# Changing a minibinder against a DUF4440 protein

A tryptophan on a β-strand is the landmark of this site on a DUF4440 domain-containing protein from Myxococcales. The site also takes in hydrophobic helix residues, charged side chains and glycine-rich loops.

Target sequence: MRTHLVALLLLLSAGCTHAPSRPDAASSSDAVAARPEDVATIDGVMKAFYEVVNIAPDEPRQWARDRTLYSPWIHFVAIGKTLEVYDHPRFVASTEPLIAGGFREWEIHRTVKRYGNIAHVASTYEARTGPGEGTSGRGVNYLQLYFDGTRWWVASLVWQSEDAANPIPPELLPASQP

Starting binder, 71 residues: PFFFHLKQMDPDELVQFMYKELDDYKKEGWPNDKQYKEFYEEIKEAGKKYKTSEELIAFMNEMLIEIAKLK

Modelled complex:
């Protein structure tokens, strides 16, 4: 019963085919190379950032493309009545049931404060649930970006949707035009 | 993104949100008055039946998929 333990260890060492590697297949199977245009400039990052979340019921999810925008260690911080913090796999899992009926979000205003290879982006969005063309609500995404010598990365994303206690201030909205 | 705002709504807020969304669809000219009334009644009954925000969000998404098929 016990004397074969050494033989089993030798067999495992020779056929050590089953180190129980942590299954990360979902992340690995979704990995793709970043598109050069998505990460070459701040404008490219912000365009891709919004394009990947526009999901009609009949459109494929762009989660693989979304993944390419963010540093491996990014945390997503959702601010509302409570605080929620996610890594990218949990962000995807939490988001999918919220938007199964369709979802679109688009930028209406952007402020960029760049210093060399770092930038803070305040990006004001409007959004729509479902197939309609109106606006369901709006809010603000705060992004911190950095350039690593080759490409831009999103290091953090913190956001909050507008509510009665927190109207979006005029400096984060488009200028009024007659 | 706005979708996390939906997660933060309580059941009463979600029912009111769905009514507002349905009224906006009516303004956009999607199909007839009968369907509008049927969806309005479905939202009302969902608000009585479902007690959690998670359940109401699942109901809302199924309703939006039905609406998308009509447009």

The structures and binding effects described here may be plausible, but all are computed rather than measured. Each mutant is made from, and compared with, the best design so far, called the template.

1. What does F4->R do in the binder's first helix? It is expected to reduce affinity. Arginine keeps the phenylalanine's contacts with target A78 and W159 and reaches Y86 and S94, but binder K7 loses its bonds to target E84, Y86 and S94. The two positive side chains may compete for one patch.

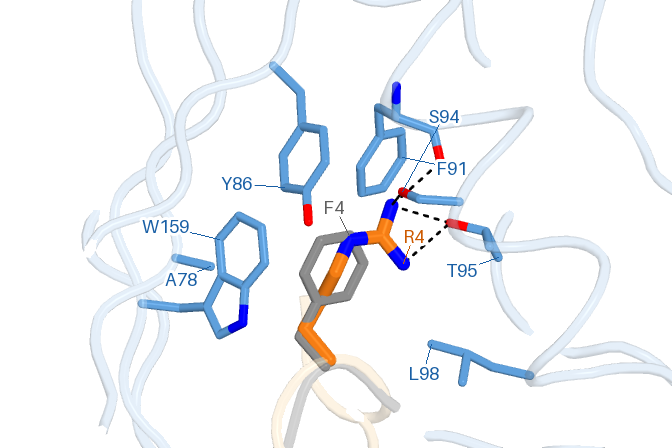
F4->R near target A78, Y86, S94 and W159, with the old side chain gray, the new one orange and target residues blue. Only one of the repeated predictions is pictured each time, with dashes for its possible hydrogen bonds; the description keeps to bonds found in a majority of the models.

2. How does F17->L fare in the second helix? This mutant is a poorer predicted binder. Phenylalanine lies against target T129 and S136, whereas leucine reaches only S136, suggesting that the broad ring covers this surface better. Binder E28 also loses its salt bridge to target R128.

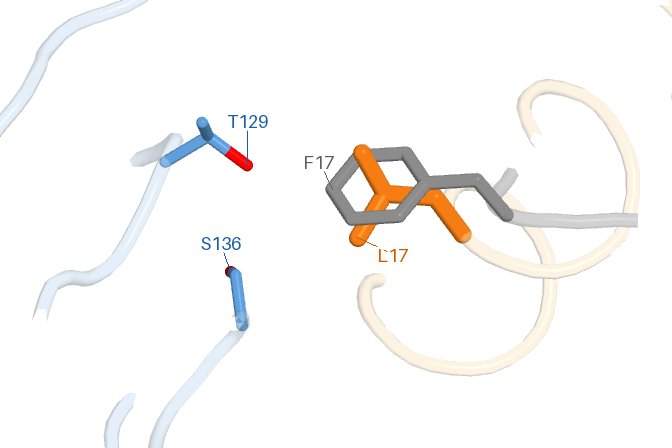
F17->L beside target T129 and S136.

3. What follows from Q8->R? The predicted effect is negative. Glutamine rests on target G80 and hydrogen-bonds with K81 and T82. Arginine touches A78 and keeps only the bond to the T82 backbone, so it is probably too long for this loop. Binder K7 also lets go of target E84 and Y86.

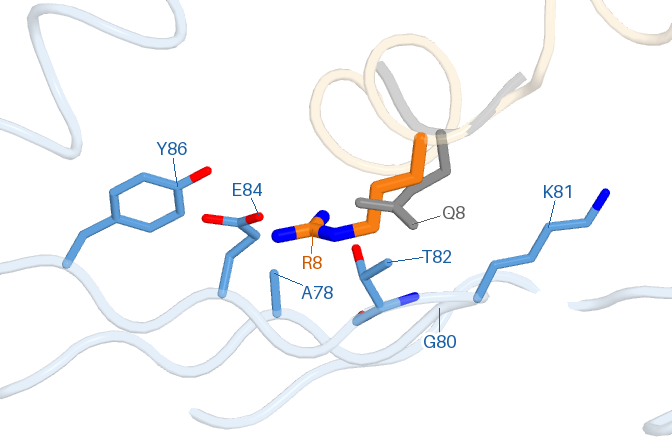
Q8->R with target A78, G80, K81 and T82.

4. Does F17->R help or hinder? It is predicted to impair binding. Hydrogen bonds to target T129 and S136 replace the ring's packing, and the salt bridge from binder E28 to target R128 again disappears. Polar bonds seem a poor substitute for an aromatic face here.

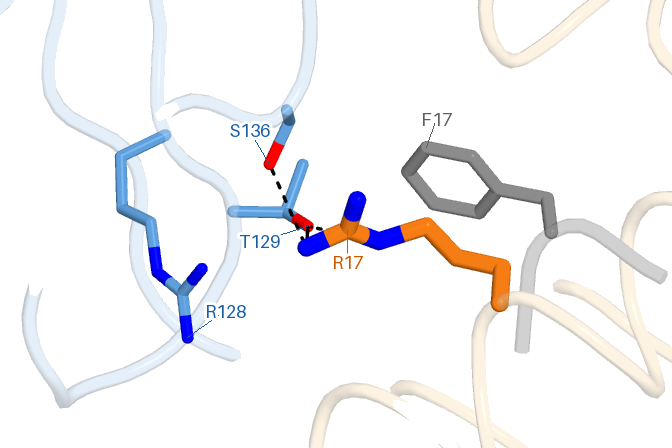
F17->R beside target R128, T129 and S136.

5. What is the effect of E28->T? Predicted binding is about the same, and the template stays. Glutamate pairs with target R128 and engages the loop from G132 to G134, while threonine makes no lasting contact. Those interactions may be worth little because water competes for the same polar groups.

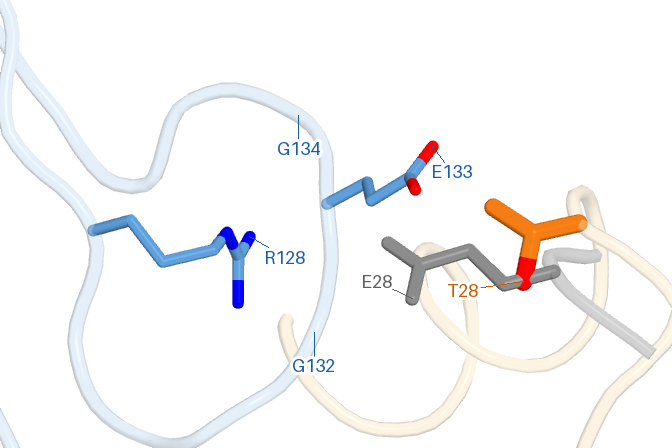
E28->T with target R128, G132, E133 and G134.

6. What about M9->W, in the loop after the first helix? It is expected to reduce affinity. Both side chains only graze target K81, which leaves the result unexplained locally. The cost may be indirect, since binder K7 and Q8 lose hydrogen bonds to target S94 and K81, respectively.

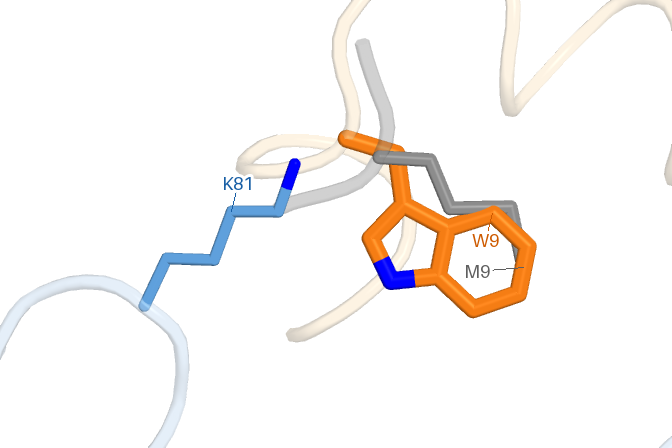
M9->W near target K81.

7. How does Y25->L compare? It is a better predicted binder and becomes the template. Tyrosine touches target R128, P131 and G132 and bonds to the T129 backbone. Leucine keeps only P131, which binder L64 now meets too. A smaller aliphatic group may fit this proline more comfortably despite making fewer contacts.

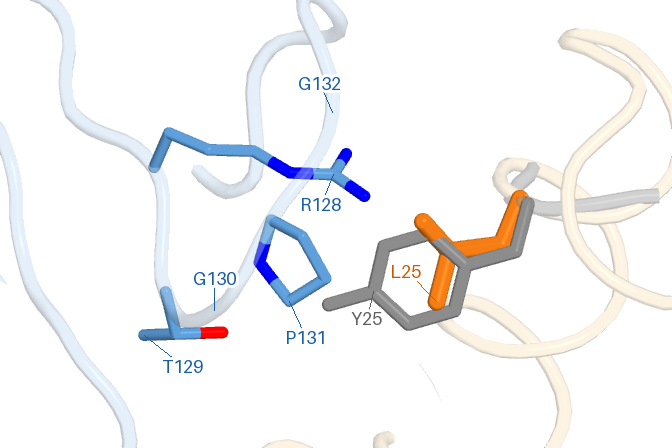
Y25->L along target residues R128 to P131 and G132.

8. What happens with L25->Q at the same position? The predicted effect is negative, so leucine stays. Glutamine trades packing against target P131 for a hydrogen bond to its backbone, and binder W30 loses contact with that proline. Its ring appears to prefer nonpolar neighbors.

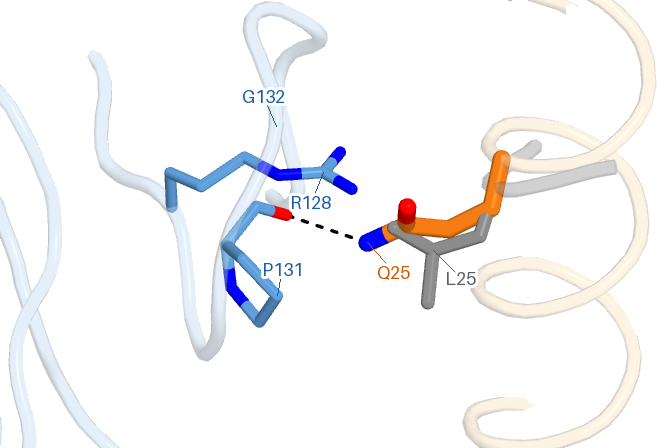
L25->Q with target R128, P131 and G132.

9. What does P1->F do at the binder's N-terminus? It is expected to enhance affinity greatly and is carried forward. Proline engages only target W159. Phenylalanine nestles among F49, V53, F91, L157 and W159, while its backbone hydrogen-bonds with Y125, N141 and W159. Filling a hydrophobic pocket while securing the backbone probably explains the gain.

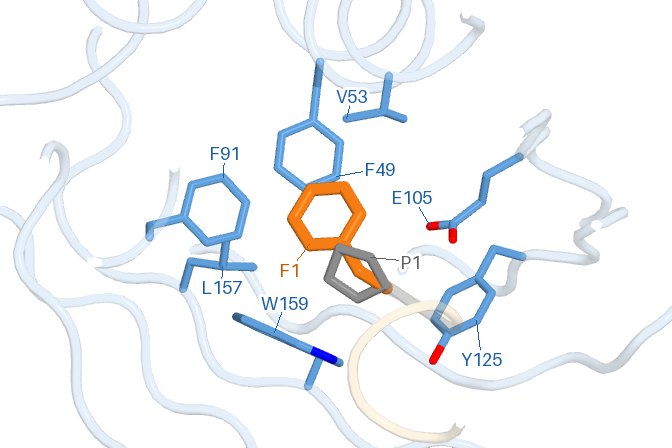
P1->F among target F49, V53, F91, Y125, L157 and W159.

10. How does D10->L + E13->V turn out? The pair is predicted to impair binding. Position 10 merely brushes target K81 either way, but valine gives up the salt bridge that E13 makes with it, and binder Q8 loses a backbone bond there. Looser contact with K81 is a plausible cause, though neither change is tested alone.

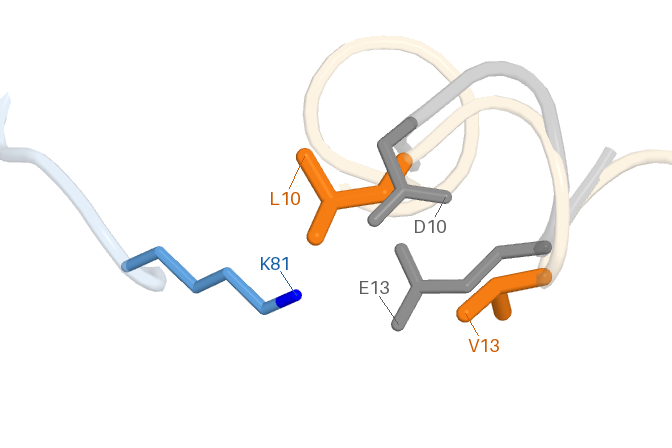
D10->L + E13->V around target K81.

11. What comes of F1->N + F3->M? This is a far poorer predicted binder. Asparagine hydrogen-bonds with target E105, N141 and W159 but leaves F49, V53, F91 and L157. Methionine keeps target L98, I99 and F103 while losing V53, F91 and T95. Reduced hydrophobic burial is the likely cost, with each change's share unknown.

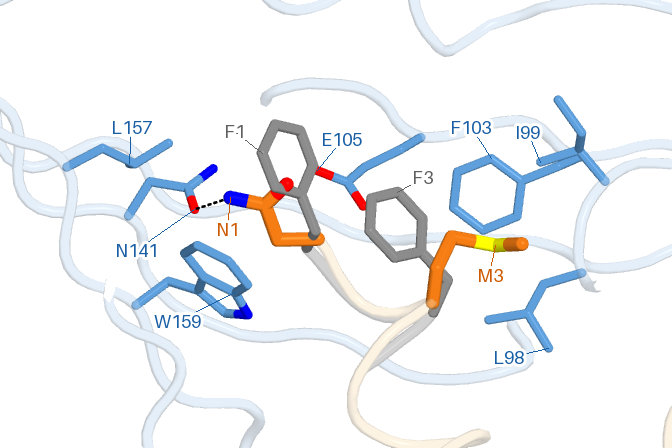
F1->N + F3->M with target L98, I99, F103, E105, N141 and W159.

12. Where does L25->I + L64->N lead? The predicted effect is positive, and both changes enter the template. Isoleucine preserves the contact with target P131. In the fourth helix, asparagine keeps target G130 and P131 and exchanges T129 for G101. Binder M60 now meets target T129, and binder E21 gains a backbone bond to target R128. The helices may settle better against the target, but neither change can be credited alone.

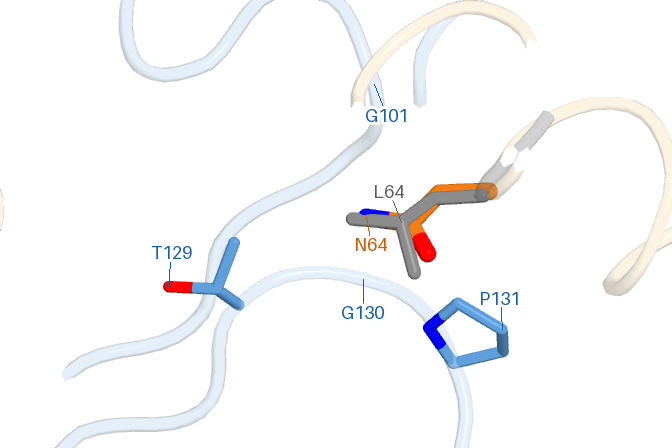
L64->N with target G101, T129, G130 and P131.

13. What does N61->T bring? It is expected to reduce affinity. Asparagine hydrogen-bonds to the backbones of target P97 and G101, whereas threonine holds P97 and still touches A100 but loses G101. It seems too short to bridge them. Binder F3 also slips away from target L98 and I99.

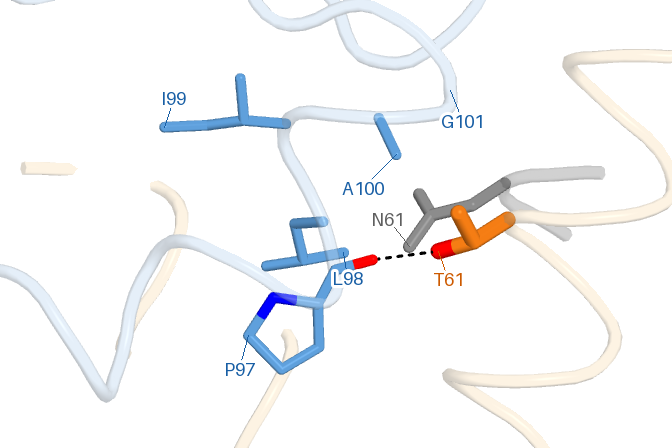
N61->T along target residues P97 to G101.

14. How does F4->L perform? Predicted affinity is essentially unchanged, so the template keeps phenylalanine. Leucine retains target A78, I79 and E84 but loses W159. Taken with the arginine mutant, this suggests that nonpolar bulk matters more here than aromaticity.

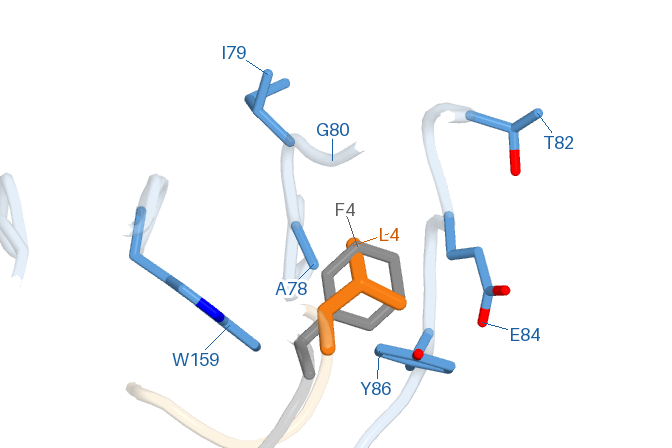
F4->L with target A78, I79, E84 and W159.

15. What results from N64->T? It is predicted to impair binding. Threonine stays against target G130 and P131 but loses G101, while binder I25 and M60 part from target P131 and T129, respectively. The branched side chain may disturb how the neighboring residues meet this loop.

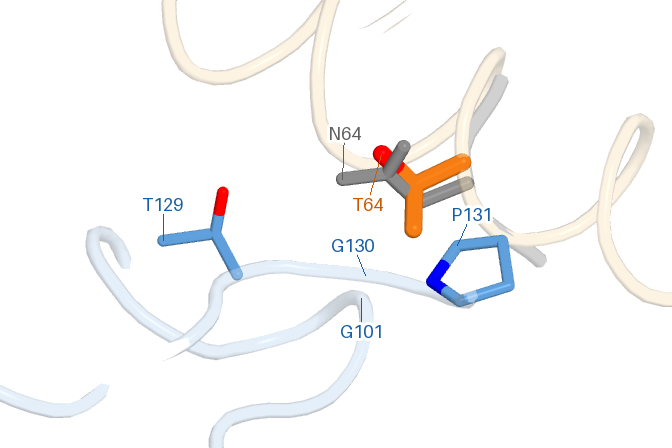
N64->T beside target G101, T129, G130 and P131.

16. What is the outcome of F2->W + I25->L? The predicted effect is roughly neutral, and neither change is kept. Tryptophan retains the packing against target F103, Y125, A127, S136 and G137 and adds S161. Leucine only skims P131, and binder D24 loses its salt bridge to target R128. Gains and losses may cancel, or both changes may matter little.

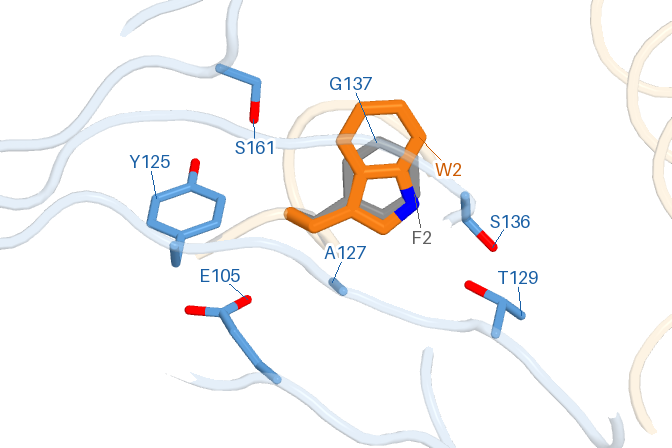
F2->W among target Y125, A127, S136, G137 and S161.

The best design overall is mutant 12, a far better predicted binder than the start, with a confidently modelled interface. Relative to the start, it carries P1->F + Y25->I + L64->N.

Final sequence: FFFFHLKQMDPDELVQFMYKELDDIKKEGWPNDKQYKEFYEEIKEAGKKYKTSEELIAFMNEMNIEIAKLK

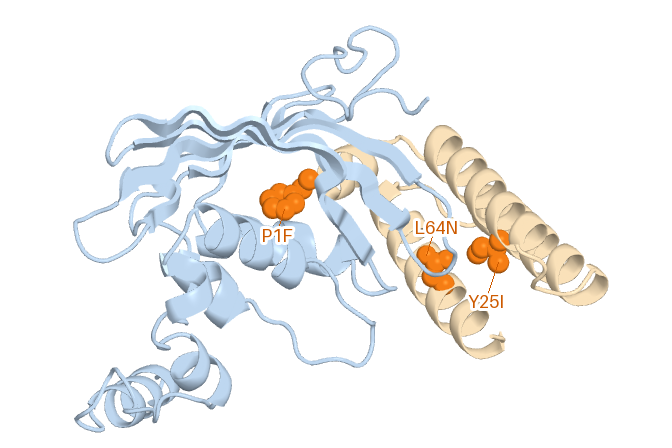
The final complex, with the target pale blue, the binder pale orange and side chains that differ from the start as orange spheres.

Above all, the predictions favor a hydrophobic N-terminus on the binder. Phenylalanine at position 1 fills the pocket beside target W159, while binder F2 and F3 cover the surface around target F103. Position 4 accepts phenylalanine or leucine, and position 2 appears to tolerate tryptophan, although that is seen only in a double mutant.

Around this core, the models favor phenylalanine at binder position 17 and leucine or isoleucine at 25, against target P131. Amide side chains suit the target's loops, with binder Q8 and N61 bonding to backbone groups and N64 favored in combination with I25. Binder K7 and E13 supply charges complementary to target E84 and K81, whereas binder E28 seems dispensable.

The predictions argue against arginine at binder positions 4, 8 or 17, tryptophan at 9, leucine at 17, glutamine at 25, and threonine at 61 or 64. They also disfavor making both 10 and 13 hydrophobic and, most strongly, removing the rings at 1 and 3 together. Wherever these mutants trade a nonpolar side chain's packing for its own new hydrogen bonds, predicted binding suffers.